Mutations in a minibinder against a surface-adhesin protein E-like domain

The binder covers an exposed strand edge, and the loops around it, on a surface-adhesin protein E-like domain-containing protein from Flavobacteriaceae. This surface mixes acidic, polar and aromatic side chains.

Target sequence: MKYLIILFFAFYLNANSQTSDWKLLNENEEYKLFTRDHSDKAAWYKIEYKKIKVNETIFGNKQKIKKILILHKFDCENKMIGTLAEISYDENGDTIDSNDYGKYADLENVIPDSLGEMILFKFCN

Starting binder, 64 residues: GVKITIEPLPPRDGKYRYSIRVEFEPGPPSKEEVIESDEPLTLAELVERGLIIAADFWKKLQSR

Predicted complex (target, then binder):
């Protein structure tokens, strides 16, 4: 009996920890932008489109994108940003496209007046 | 090397669907893409699309 109670409690804690809160950073007519913690030099970003965004693949099929998750890394001292991963989802919550860039996630200078500059400013300050 | 994993997915909206995963070794990097077709794709067609995805992703990695 004690064993089962402990297991349920541990399972409950793990499930809750995997649902970390997204914080709203910005919103405009096209999307909502959220962030979630990852590490001292990287954070997750979520773009939720208000209208389905349609992209076309190299094979000519249409991708109906509702949401994008991006894992960015930062160099605050040099004002640089890199992309570690990108995942696109449709309106049913299913993954359409997923990229893990690994060691090819090179840092690049942020572009003035860009979304990347705003993200870097908020992450580093 | 490169590893290509292909998984059929449930059809949706009258389309056949496939998940194609490309992994470069030692990994990362990796890419997964869902493709759709009006007709069922053969294994040979899916492998060909997997190789095209791999080449395109590699090109993007080299330009980063």
């Amino acid at each position: 009996m004690k064993y089962l109670i402990i297991l349920f409690f541990a399972f409950y804690l793990n499930a809750n920890s995997q649902t970390s809160d997204w914080k709203l950073l910005n919103e405009n007519e096209e999307y909502k932008l959220f962030t979630r913690d990852h590490s001292d030099k990287a954070a997750w970003y979520k773009i939720e489109y208000k209208k389905i965004k349609v992209n076309e693949t190299i094979f000519g099929n249409k991708q109906k994108i509702k949401k994008i998750l991006i894992l960015h890394k930062f160099d605050c001292e040099n004002k640089m940003i890199g992309t570690l991963a990108e995942i696109s989802y449709d309106e049913n919550g299913d993954t359409i496209d997923s990229n893990d860039y690994g060691k090819y996630a090179d840092l690049e200078n942020v572009i003035p007046d860009s979304l990347g500059e705003m993200i870097l400013f908020k992450f580093c300050n | 090397g490169v590893k290509i994993t292909i998984e059929p997915l449930p059809p949706r909206d009258g389309k056949y669907r496939y998940s194609i995963r490309v992994e470069f070794e030692p990994g990362p990097p990796s890419k997964e893409e869902v493709i759709e077709s009006d007709e069922p794709l053969t294994l040979a067609e899916l492998v060909e699309r997997g190789l095209i995805i791999a080449a395109d992703f590699w090109k993007k990695l080299q330009s980063r």

At the start, the binder's third strand pairs with the target backbone at I96, S98 and D100, while its helix lies against target I58, F59, Y101 and Y104. Each variant is built on, and compared with, the best design so far, called the template. All structures, and all gains, losses and ties in binding, are computed rather than measured.

Variant 1. With P29L, E36L and F57Y, the predicted grip on the target is far looser than before. In the template, loop residue P29 and helix residue F57 both rest on target Y101, while strand residue E36 only grazes N61 and K62. The variant has no reliable modelled placement, so the cause is unresolved.

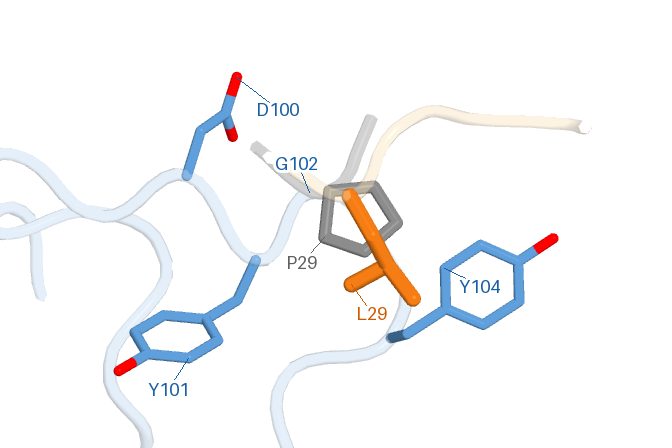
P29L near target D100, Y101, G102 and Y104, with the old side chain gray, the new one orange and target residues blue. Only one of the repeated predictions is pictured each time, with dashes for its possible hydrogen bonds; only those that persist from model to model count as bonds in the text.

Variant 2. The E32Y variant is predicted to bind more tightly than the template. This strand position keeps its backbone hydrogen bond to target S98, and the tyrosine adds packing against T95. Extra contact and one less negative charge near an acidic surface may both help. E32Y enters the template.

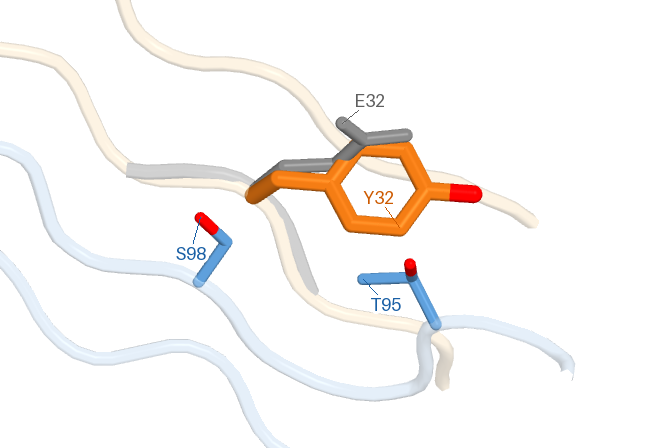
E32Y with target T95 and S98.

Variant 3. Together, S30D, E36H and I52M seem inconsequential for predicted binding. On the strand, D30 keeps the backbone bond to target D100 but brings a like charge near it, and H36 gains hydrogen bonds to N61 and K62. Helix residue M52 contacts F59 as isoleucine did. The template is unchanged.

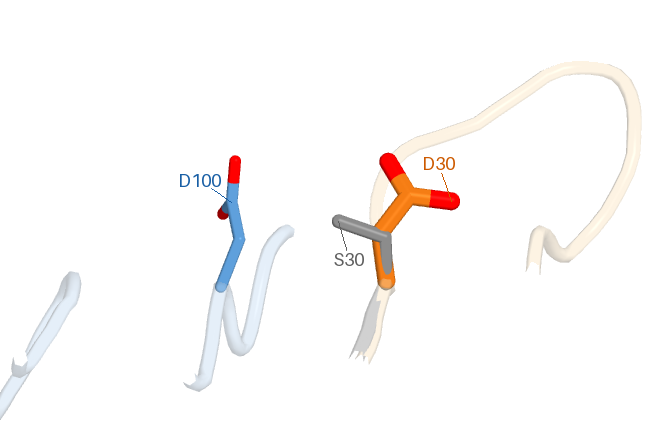
S30D with target D100.

Variant 4. Y32D, R49I and F57Q leave the modelled grip much looser. They replace the strand tyrosine on target T95 and helix side chains lying on F59 (R49) and on N99 and Y101 (F57). No dependable pose emerges, and the loss cannot be assigned to one mutation.

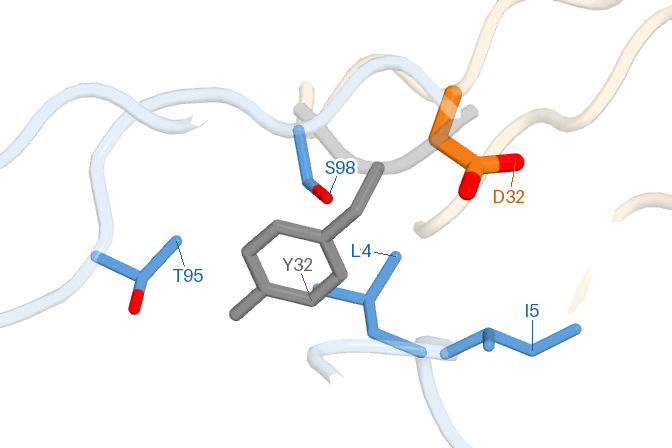
Y32D with target L4, I5, T95 and S98.

Variant 5. The E33Q variant is expected to bind more tightly than the template. The strand glutamate sat close to target D97, a like charge. Glutamine instead hydrogen-bonds to D97 and packs against T57, so relief of repulsion probably contributes. E33Q is carried forward.

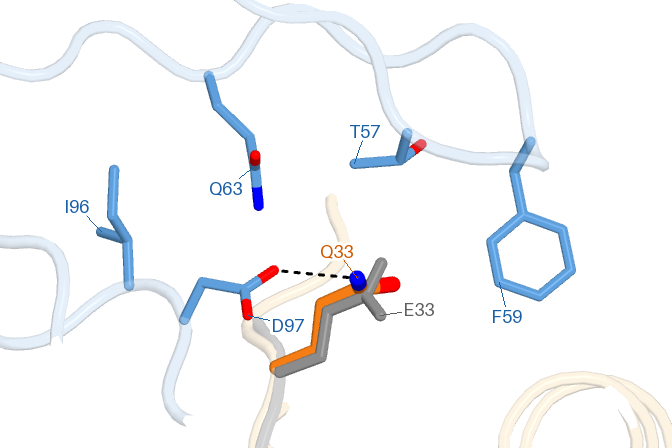
E33Q with target T57, F59, Q63, I96 and D97.

Variant 6. It seems that Y32M, Q33L and K60E are jointly favorable to predicted binding. M32 lies against target S98 as well as T95. L33 gives up the hydrogen bond to D97 but nestles against T57, F59 and D97. On the helix, E60 hydrogen-bonds to Y101, where lysine made no lasting contact. All three join the template, with their separate shares unknown.

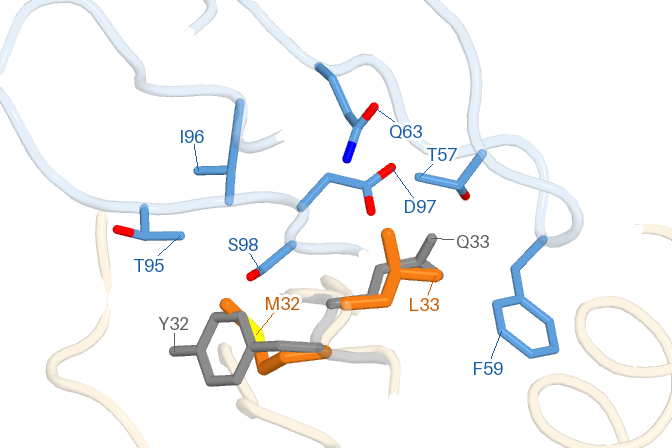
Q33L and Y32M with target T57, F59, Q63 and T95 to S98.

Variant 7. With K31E, I52Q and Q62R, the computed grip is far looser. Strand residue K31 formed a salt bridge with target D97 and a hydrogen bond with N99, whereas glutamate confronts D97 with its own charge. On the helix, Q52 still meets F59, R62 loses a marginal contact with Y104, and F57 and L61 part from N99 and Y101, respectively. Charge reversal is a plausible cause, though it is not isolated.

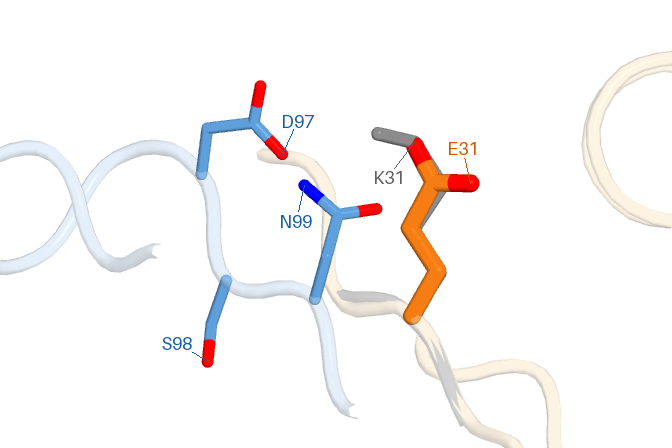
K31E with target D97, S98 and N99.

Variant 8. The P29L, K31T and R49N variant is predicted to bind less tightly than the template. L29 still touches target Y101 and Y104, and N49 still touches F59. T31 hydrogen-bonds to S98 and N99 but cannot form the D97 salt bridge, which may explain part of the loss. Binder P28 also trades packing for a backbone bond to G102, and E60 loses its bond to Y101.

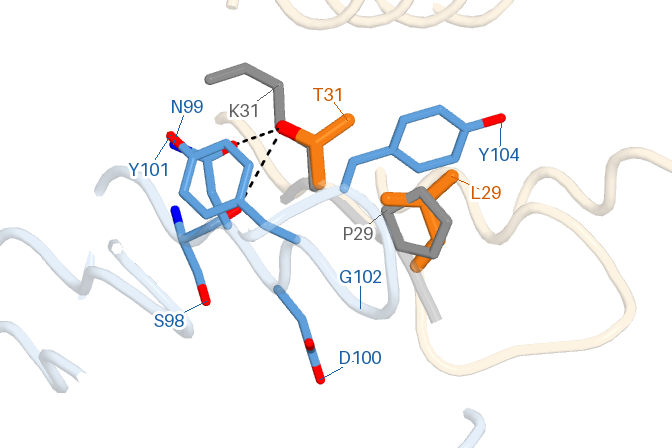
P29L and K31T with target S98 to G102 and Y104, the old binder laid onto the new pose.

Variant 9. F57M appears unfavorable to predicted binding. The helix phenylalanine lay against target N99 and Y101, and methionine holds neither steadily. Binder P28 moves onto Y101 and Y104, but P29 and E60 lose Y101 and D56 loses I58. The rigid ring may help organize the neighboring contacts.

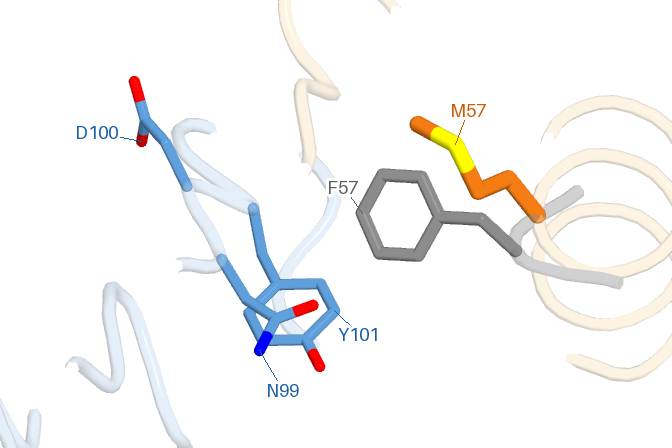
F57M with target N99, D100 and Y101.

Variant 10. With E36D, R49T and E60S, the modelled grip is about as tight as before. D36 hydrogen-bonds to target N61, where glutamate packed, and T49 keeps contact with F59. S60 drops the hydrogen bond to Y101, suggesting that this bond is dispensable or compensated. The template stays as it is.

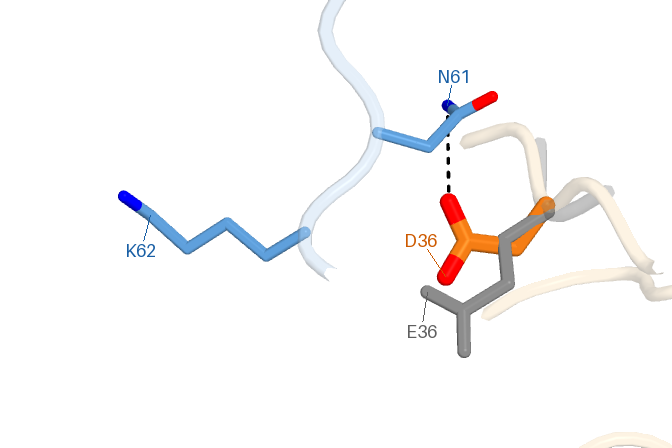
E36D with target N61 and K62.

Variant 11. The L33A variant is expected to bind less tightly than the template. Leucine reached from the strand to target T57, F59 and D97, while alanine merely brushes I96 and D97. A methyl group is probably too small to fill this space.

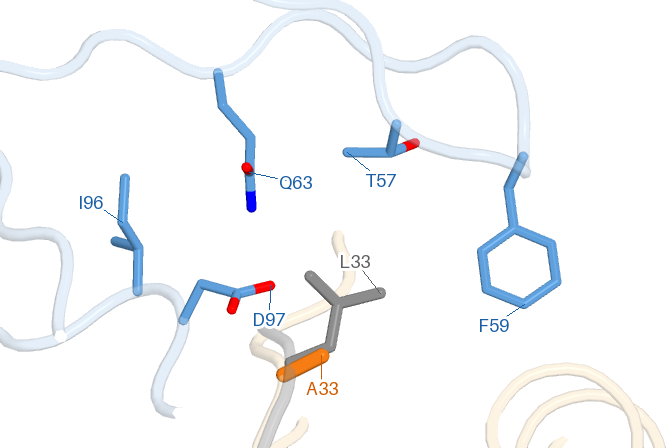
L33A with target T57, F59, Q63, I96 and D97.

Variant 12. I52Q alone seems inconsequential for predicted binding and is not adopted. Glutamine rests on target F59 as isoleucine does, so this helix position appears to tolerate a polar side chain. The loss in variant 7 therefore more likely involves K31E or Q62R.

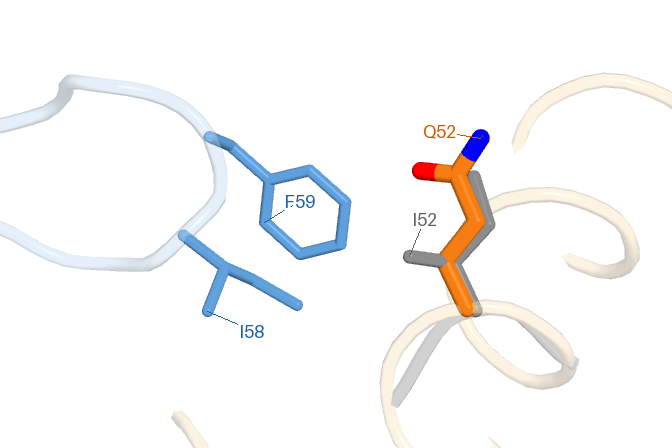
I52Q with target I58 and F59.

Variant 13. L33Y makes the predicted grip far looser. Tyrosine touches the same target residues as leucine, T57, F59 and D97, and binder F57 loses contact with N99. These contacts do not explain so large a drop, although the ring may be too bulky for the site.

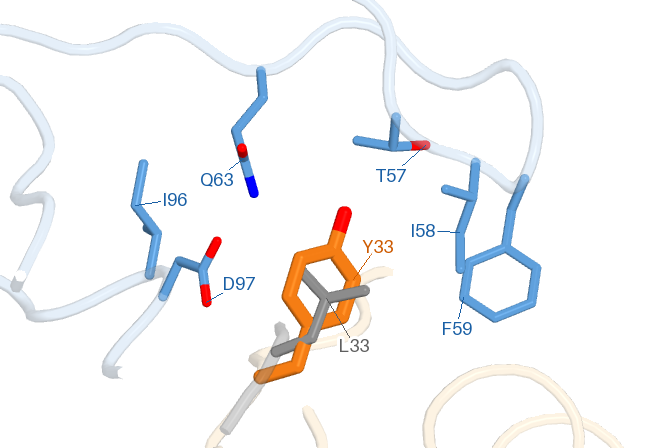
L33Y with target T57, I58, F59, Q63, I96 and D97.

Variant 14. The F57A variant is computed to bind less tightly than the template. Alanine makes no sustained contact with target N99 or Y101, and the binder's loop loosens too, with P28 leaving D100 and P29 leaving Y101. As with methionine, the result suggests that the ring supports the contacts around it.

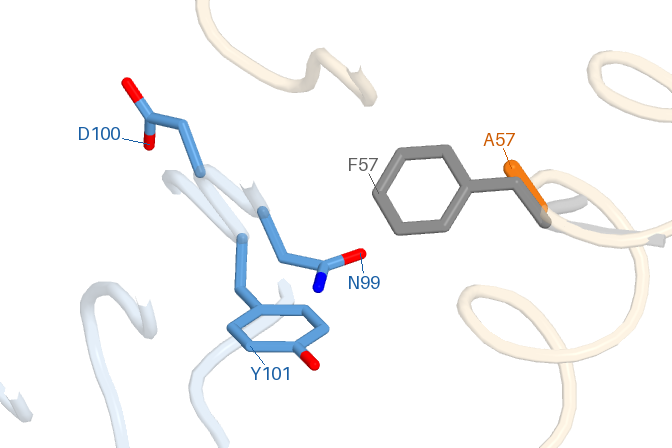
F57A with target N99, D100 and Y101.

Variant 15. It seems that S30D alone makes little difference to predicted binding, and it is not retained. The backbone bond to target D100 persists despite the nearby like charge, though binder L33 loses contact with F59. This strand position probably contributes mainly through its backbone.

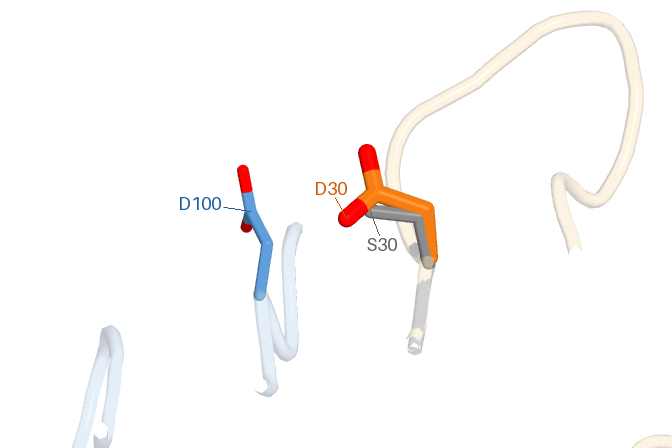
S30D with target D100.

Variant 16. With V34F, the modelled grip is much looser than before. Phenylalanine keeps valine's packing and backbone bond with target I96 and extends to D94 and T95. Binder R12 gains contact with N92, and R17 a salt bridge with D94. These additions do not account for the loss, but the large ring may disturb how the strand sits.

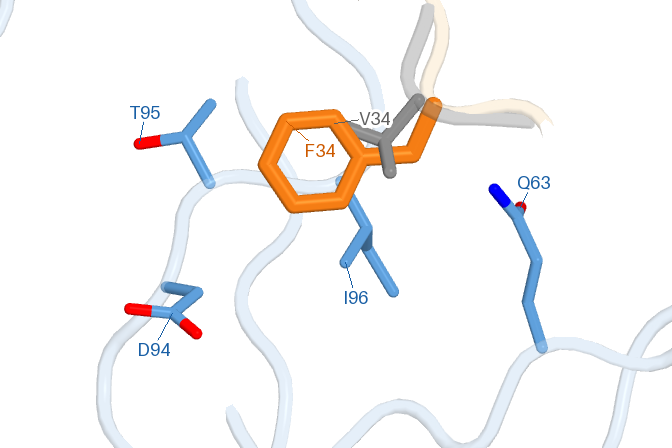
V34F with target Q63, D94, T95 and I96, the old binder laid onto the new pose.

The best design overall is variant 6, which differs from the start by E32M, E33L and K60E. It is predicted to bind far better than the starting binder, with a confidently modelled interface.

Final sequence: GVKITIEPLPPRDGKYRYSIRVEFEPGPPSKMLVIESDEPLTLAELVERGLIIAADFWKELQSR

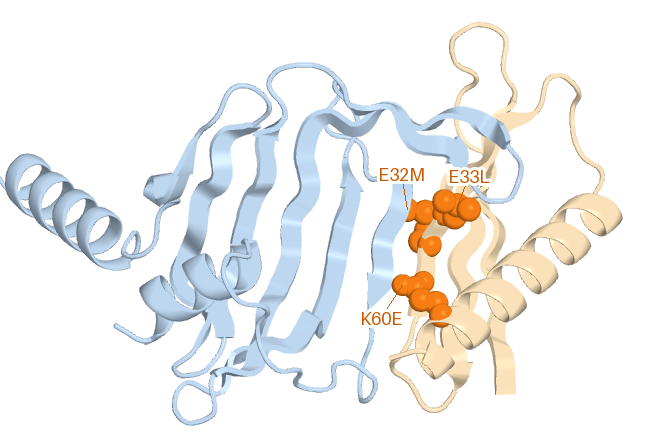
The final complex, with the target pale blue, the binder pale orange and side chains that differ from the start as orange spheres.

For this target, the predictions favor a binder strand whose positions 30, 32 and 34 pair with the backbone of target D100, S98 and I96. Binder position 32 does well with an uncharged side chain that reaches T95, such as tyrosine or methionine. Position 33 suits a medium-sized, uncharged residue such as leucine or glutamine, and position 34 favors valine over phenylalanine. Lysine at 31 complements target D97, although its evidence comes only from combined mutations. On the helix, phenylalanine at 57 is preferred against target N99 and Y101, while binder positions 30, 36, 49, 52 and 60 appear more permissive.

The predictions disfavor acidic side chains facing target D97, alanine at binder position 33, bulky rings at 33 or 34, and loss of the phenylalanine at 57.